Designing a minibinder for a Sulfoacidibacillus PadR protein

The target is the transcription regulator PadR N-terminal domain-containing protein from Sulfoacidibacillus.

Target sequence: MSFTGSLSADSRQKRQTGKHLPAFLLLLIAKRPAHGGALMTELGELLPDWTIDSGGVYRVLRDMEEHGLLHSAWDTPDGGPPRRIYMLTSEGRQELERWREDILARKRGLDLFVNMYDEWIRQNPES

Starting binder sequence: SFDPSELTPEQRAKLAEMLQSHPAEYAAAVKPLLEVVEAGKEFTEAQKDFVYEIAGDDIEELLQQ

The two are predicted to dock like this:
């Protein structure tokens, strides 16, 4: 994909959250089992620059359970409606490891760009 | 949004039907949701979470009209 300048904030933001949302959800669930509402809250705190689509989060969670990456069970807290608690499976753990490798590869490419830019700007300071 | 306070009477009726058709094993938990829908009030955050879990993709499609 080539950029010809600026993209709209919506377009750029949606592309970012859509690509890595499964990775972050798997990681948060690996830290501790959680329901969708808690995951939404934690994502908002960790990634304040992302616009979190509530329906999208629940869709990704359901898809991951259907593909065997998660299990879930209902929990009924006192004084509140039931909550579905998601838990990582062994297949989910393997998928999280694959996400780490993919993200590392992407990070190396981004680091290369930043290093090249910094070298260029150091040699060509703005007036 | 699927908050009943922002829905038309027709949309609230559709939401109520959907909630009644997907009560799973938590039929008693659906009753407070129906009361909020019928009153045209706002769901709590915990109620929104529960609605997303029982309605899934259907809720957005149903209410997009």

All structures and changes in binding described here come from computation, not from measurement.

1. Q: In the binder, A16 and M18 make no lasting target contact, Y26 rests against the target's W74, and D49 hydrogen-bonds to its Y58 and G37 backbone. Is binding enhanced by A16→L, M18→I, Y26→F and D49→E together? A: Yes, predicted binding is enhanced, and this variant becomes the current lead. L16 and I18 stay off the interface, while F26 touches the target's P82 as well as W74. The longer E49 trades its Y58 hydrogen bond for bonds to the target's H35 and G36 backbone, keeping G37. Either gain could contribute, but no substitution is tested alone.

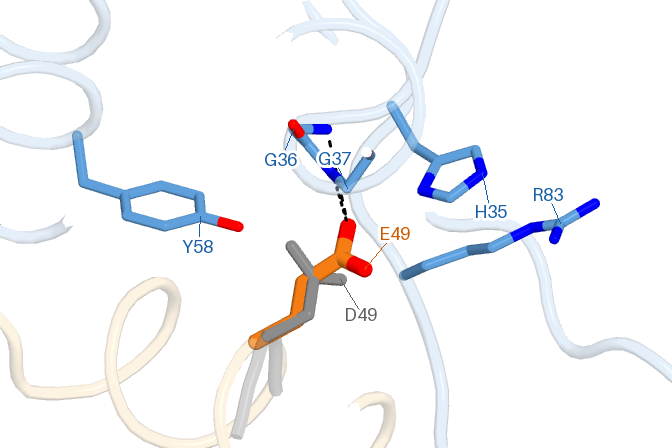
D49→E beside the target's H35, G36, G37 and Y58, with the old side chain gray, the new one orange and target residues blue. Only one of the repeated predictions is pictured each time, with dashes for its possible hydrogen bonds; only those that persist from model to model count as bonds in the text.

2. Q: Binder F26 touches the target's W74 and P82, while binder E53 lies against Y58 and W74, salt-bridges R84 and hydrogen-bonds to Y86. Imagine a version differing only by F26→Y and E53→D. How would its affinity compare? A: Predicted affinity is lower than the current lead's. Y26 loses P82. The shorter D53 keeps W74 and hydrogen-bonds to the R84 backbone, but gives up Y58, Y86 and the salt bridge. Either substitution could be responsible.

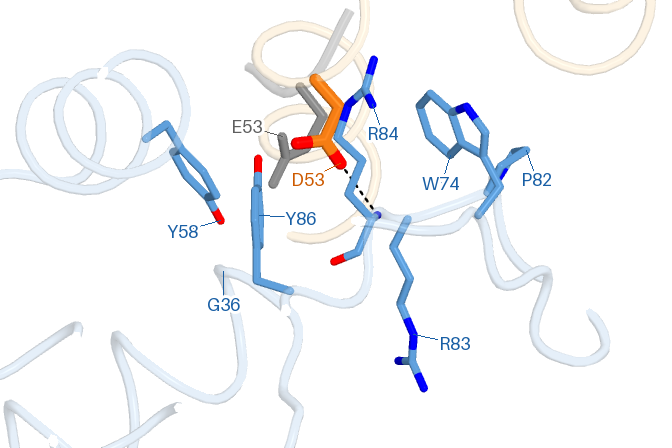
E53→D among the target's Y58, W74, R84 and Y86.

3. Q: Binder E49 bonds to the target's H35, G36 and G37; Y52 lies along its S54, G55 and Y58; and D57 and E60 pair with its R62, E60 also with R59. Are E49→T, Y52→W, D57→E and E60→Y likely to strengthen binding? A: No, they are predicted to weaken it greatly. T49 merely touches the target's G36, and neither E57 nor Y60 forms a salt bridge. W52 adds a hydrogen bond to the target's S54, apparently too little to offset these polar losses.

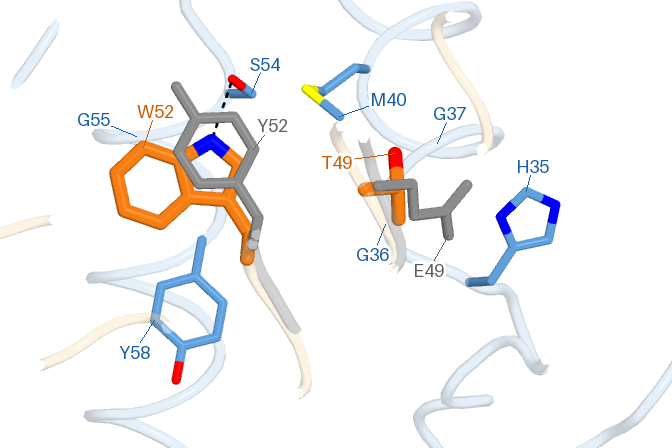
E49→T and Y52→W near the target's H35, G36, G37, S54 and Y58.

4. Q: Binder A46 touches the target's P81, F50 nestles against its W74, P81 and P82, and E49 and E53 engage its H35 and R84, respectively. Rate A46→L, E49→K, F50→Y and E53→K: helps, hurts or neutral? A: The set hurts badly in the prediction, leaving no reliable bound arrangement. Putting lysines in place of acids near the target's arginines plausibly causes repulsion, although the larger side chains at 46 and 50 could also interfere.

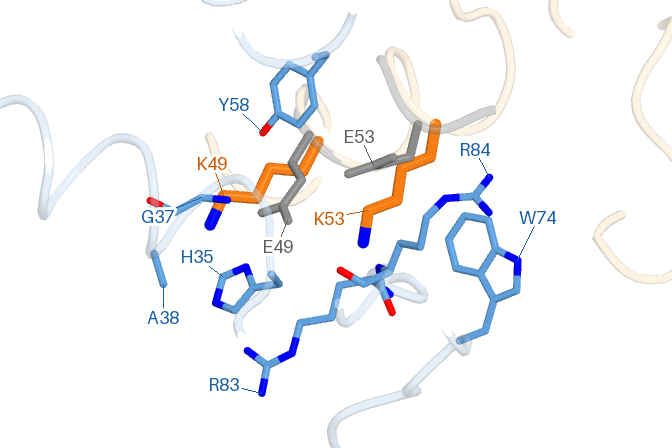
E53→K and E49→K, laid onto the current lead's pose, near the target's H35, R83 and R84.

5. Q: Binder G56, in the fourth helix, only grazes the target's R62. How would G56→Q change the interaction? A: It is predicted to weaken it. Q56 reaches the target's Y58 and R59 and hydrogen-bonds to its G55 backbone, yet binder E60 loses its salt bridge to R62, and binder Y52 its contact with S54. A side chain here seems to disturb its neighbours more than it contributes.

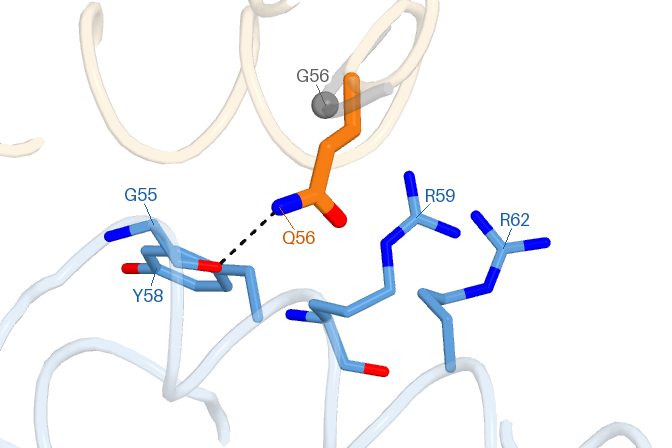
G56→Q beside the target's G55, Y58, R59 and R62.

6. Q: Binder Y52 covers the target's S54, G55 and Y58, and E60 pairs with its R59 and R62. What's the likely effect of Y52→F with E60→G? A: Likely a loss in predicted binding. F52 keeps the same packing and adds a backbone hydrogen bond to the target's R62, whereas G60 has no lasting contact. Removing the acid is the likelier cause, and glycine may also loosen the helix, but neither substitution is isolated.

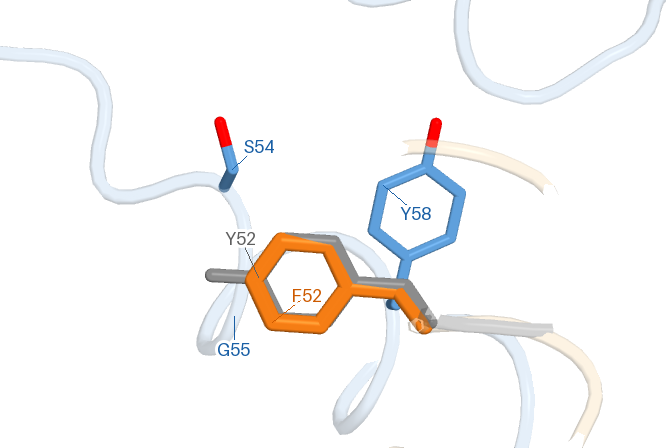
Y52→F against the target's S54, G55 and Y58.

7. Q: Binder A29 sits against the target's P82, and G56 is just within reach of its R62. Is binding enhanced by the A29→V, G56→F variant? A: No, predicted binding is diminished. V29 adds contact with the target's P81, and F56 spreads over its Y58, R59 and R62. As with Q56, however, binder E60 loses its bridge to R62, suggesting that bulk at 56 gets in the way. V29 may share the blame.

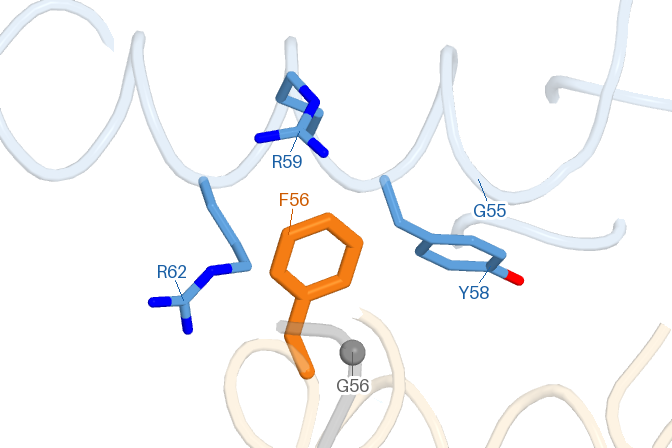
G56→F beside the target's Y58, R59 and R62.

8. Q: Binder E49 bonds to the target's H35, G36 and G37, and E53 to its R84 and Y86. Imagine a version differing only by E49→D and E53→N. How would its affinity compare? A: Predicted affinity is roughly unchanged, and the current lead stays. D49 returns to hydrogen-bonding with the target's Y58 and G37, while N53 simply rests against its W74 and R84. The lost contacts do not explain the tie, which suggests that the salt bridge at 53 is dispensable.

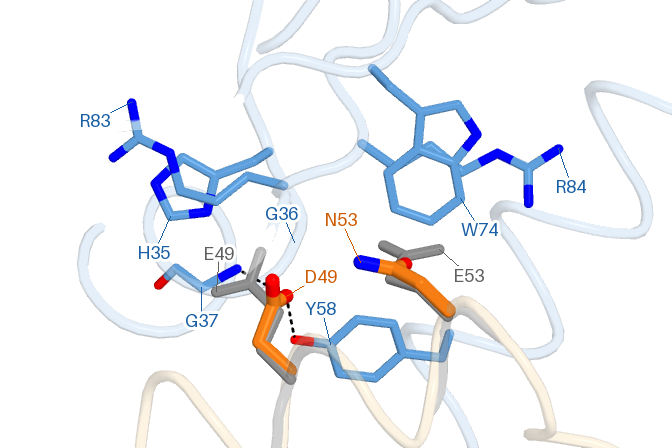
E49→D and E53→N near the target's H35, G37, Y58, W74 and R84.

9. Q: Binder F50 meets the target's W74, P81 and P82, Y52 its S54, G55 and Y58, G56 the fringe of R62, and E60 both R59 and R62. Are F50→L, Y52→Q, G56→S and E60→F likely to strengthen binding? A: No, they are predicted to weaken it sharply, and the binder shifts position. L50 loses the target's W74, F60 forms no salt bridges, and binder E49 lets go of H35 and G36. Q52 and S56 hydrogen-bond to the target's S54 and R84, respectively, but these bonds apparently cannot replace the lost anchors.

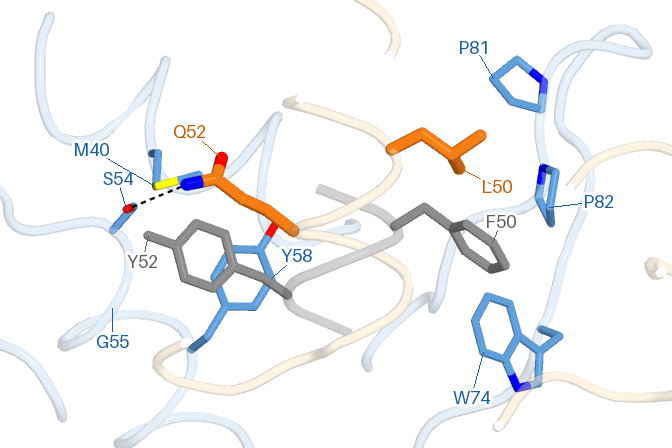
Y52→Q and F50→L near the target's S54, Y58, W74, P81 and P82.

10. Q: Binder I54 leans on the target's W74. Rate I54→L: helps, hurts or neutral? A: Neutral in the prediction, so the current lead keeps I54. Leucine is equally large and nonpolar but branches differently, and it only brushes the tryptophan. Close packing from this position appears to matter little.

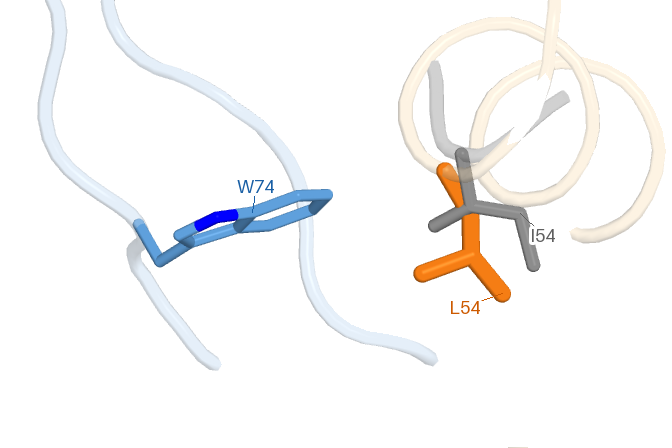
I54→L beside the target's W74.

11. Q: Binder E53 touches the target's Y58 and W74 and bonds to its R84 and Y86. How would E53→I change the interaction? A: It is predicted to weaken it. I53 still touches the target's W74 and R84 but makes no polar bonds, and binder F26 and I54 lose contact with P82 and W74, respectively. Since N53 was tolerated alongside D49 without those bonds, the trouble may be isoleucine's branched, nonpolar shape more than the missing charge.

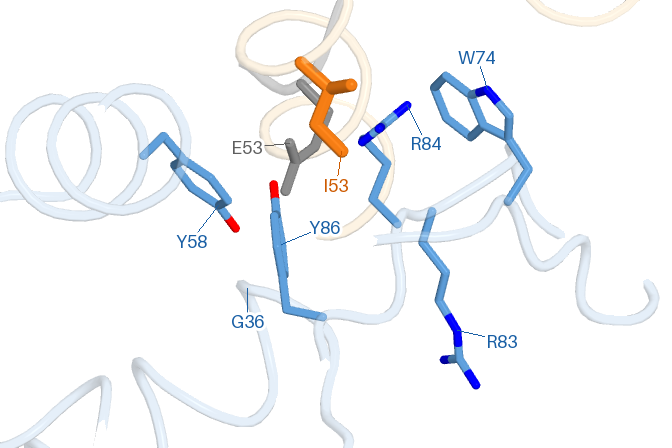
E53→I among the target's Y58, W74, R84 and Y86.

12. Q: Binder F50, in the third helix, rests against the target's W74, P81 and P82. What's the likely effect of F50→L alone? A: Likely a large loss in predicted binding, with no dependable placement on the target. Leucine remains hydrophobic, so that property is not enough. A broad aromatic ring probably fits the tryptophan and proline rings in a way that a smaller, branched chain cannot.

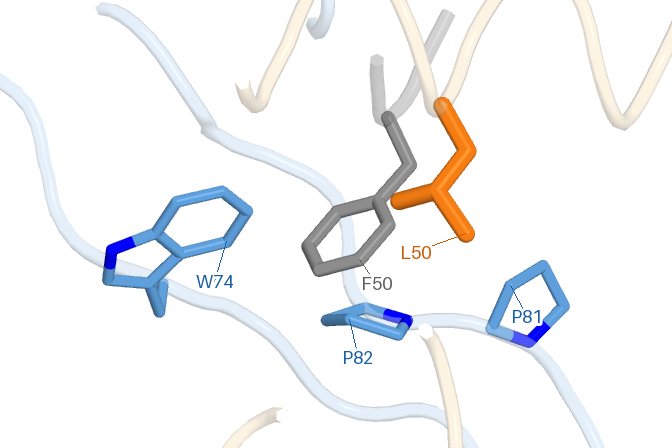
F50→L beside the target's W74, P81 and P82.

13. Q: Binder E53 forms a salt bridge with the target's R84, and E60 does so with its R59 and R62. Is binding enhanced by the E53→R, E60→D variant? A: No, predicted binding is greatly diminished, and no convincing complex emerges. D60 preserves the negative charge, whereas R53 would bring a long, positive side chain up to the target's R84. That makes R53 the stronger suspect, though it is not tested alone.

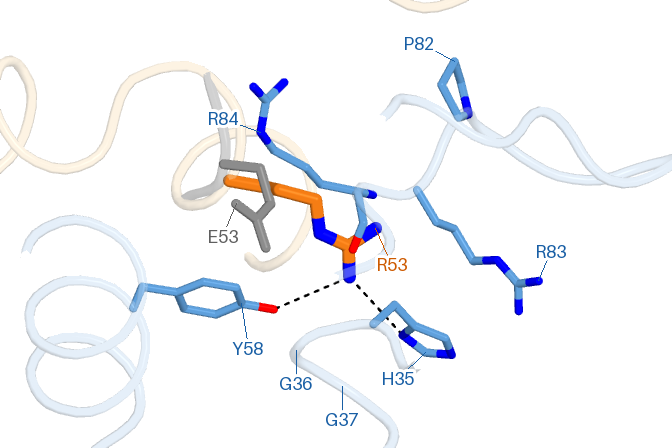
E53→R near the target's Y58, R83 and R84.

14. Q: Binder A29 and A46 touch the target's P82 and P81, respectively. Imagine a version differing only by A29→S and A46→V. How would its affinity compare? A: Predicted affinity is far lower than the current lead's. S29 only skims the two prolines, while V46 still touches P81. Such modest contact changes do not explain so large a drop. Serine's polarity may suit this nonpolar patch poorly, or valine may strain the binder's helix.

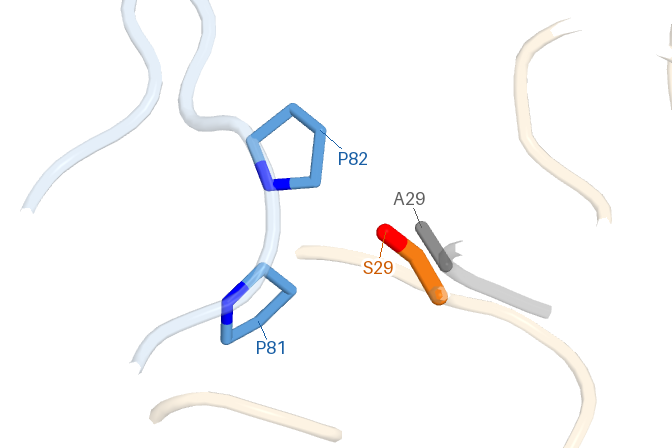
A29→S beside the target's P81 and P82.

15. Q: Binder E53 engages the target's Y58, W74, R84 and Y86, and E60 its R59 and R62. Are E53→D and E60→D likely to strengthen binding? A: Yes, the prediction improves, and this variant becomes the current lead. D60 keeps the salt bridges and also lies against the target's R59. D53 again gives up Y58, Y86 and its salt bridge, while bonding to the R84 backbone. D53 fared worse alongside Y26 and E60, so the difference plausibly comes from keeping F26, gaining D60, or both.

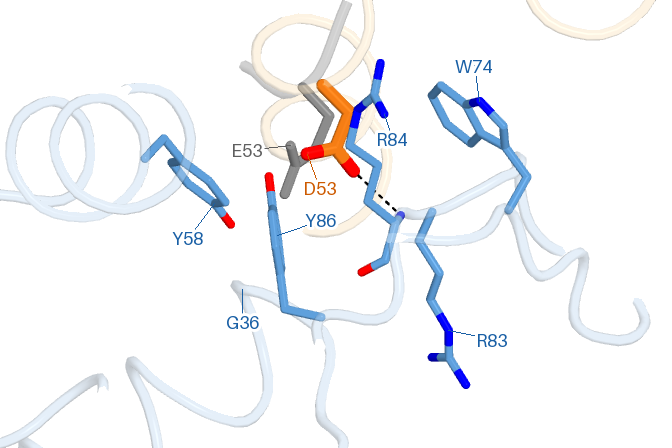
E53→D with the target's Y58, W74, R84 and Y86.

16. Q: Binder Q47 makes glancing contact with the target's P81, and F50 sits against its W74, P81 and P82. Rate Q47→R with F50→E: helps, hurts or neutral? A: The pair hurts severely in the prediction, and the binder finds no trustworthy position. Glutamate would put a charge against nonpolar rings. Because even leucine at 50 was very costly, losing phenylalanine is probably explanation enough, leaving the effect of R47 unknown.

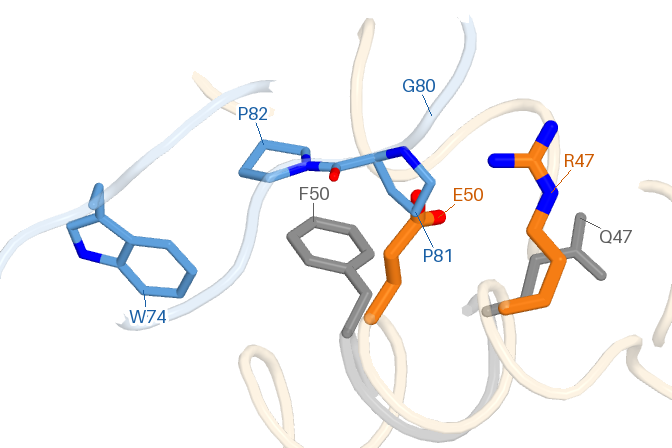
F50→E and Q47→R, laid onto the current lead's pose, near the target's W74, P81 and P82.

17. Q: Binder L15 has no regular target contact, E49 bonds to the target's H35, G36 and G37, D53 bonds to its R84, and G56 lies at the edge of R62. How would L15→F, E49→A, D53→K and G56→S change the interaction? A: They are predicted to weaken it drastically, with no credible binding mode. Alanine cannot make E49's side-chain hydrogen bonds, and K53 again places positive charge near the target's R84. Both are plausible causes, but the substitutions cannot be separated.

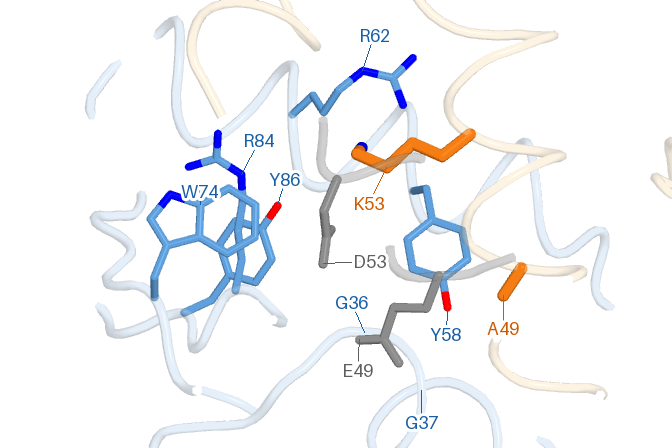
D53→K and E49→A, laid onto the current lead's pose, near the target's G36, G37, Y58 and R84.

18. Q: Binder I54 still touches the target's W74, now in a design carrying D53 and D60. What's the likely effect of I54→L here? A: Likely a gain in predicted binding, and the variant becomes the current lead. L54 again only brushes the target's W74, while binder E49 gains contact with R83. The contacts offer little explanation; a subtle adjustment of the helix is possible. The same substitution was neutral with E53 and E60, so its value appears to depend on its surroundings.

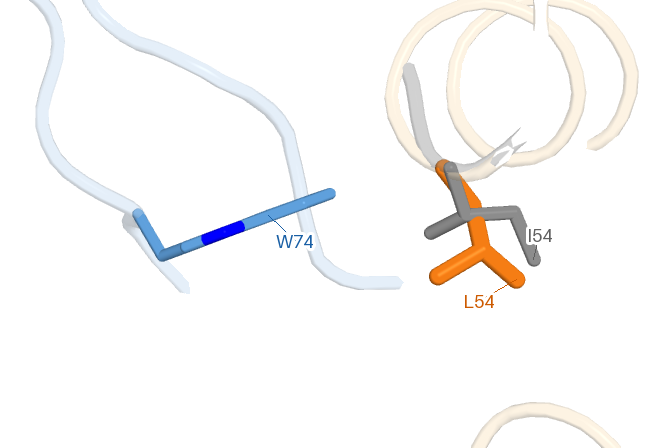
I54→L next to the target's W74.

This last variant is the best overall, with predicted binding far better than the start's and a confidently modelled interface. It carries A16→L, M18→I, Y26→F, D49→E, E53→D, I54→L and E60→D.

Final binder sequence: SFDPSELTPEQRAKLLEILQSHPAEFAAAVKPLLEVVEAGKEFTEAQKEFVYDLAGDDIDELLQQ

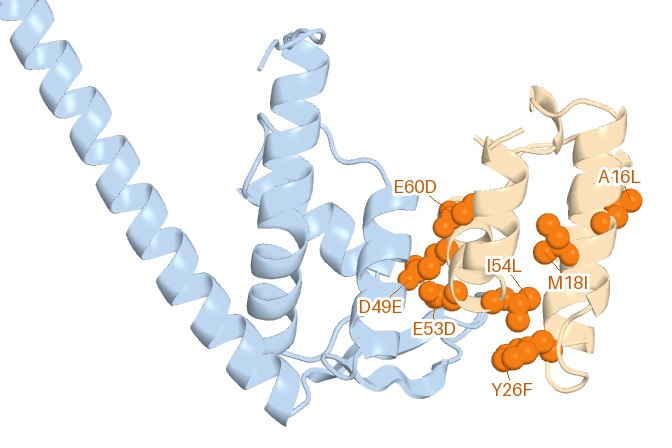
The final complex, with the target pale blue, the binder pale orange and side chains that differ from the start as orange spheres.

What does this target want from a binder? At its W74, P81 and P82, the predictions favor nonpolar rings, above all binder F50, where even leucine is very costly. Binder F26 shares this patch, with small alanines at 29 and 46 against the prolines and leucine at 54 on the fringe. Binder Y52 covers the target's G55 and Y58.

Elsewhere the predictions favor acids. Binder E49 bonds to the target's H35 and the backbone of G36 and G37, although aspartate is tolerated alongside N53. Position 53 does best as aspartate against the target's R84, in company with F26 and D60. Binder D57 pairs with the target's R62, and D60 with R59 and R62, while glycine at 56 seems to leave room for them.

The predictions argue against replacing F50, putting positive charge or isoleucine at 53, adding bulk at 56, or removing the acid at 60, though the evidence on charge comes from combined substitutions. Extra contacts from one side chain seem to offer little when they cost its neighbours theirs.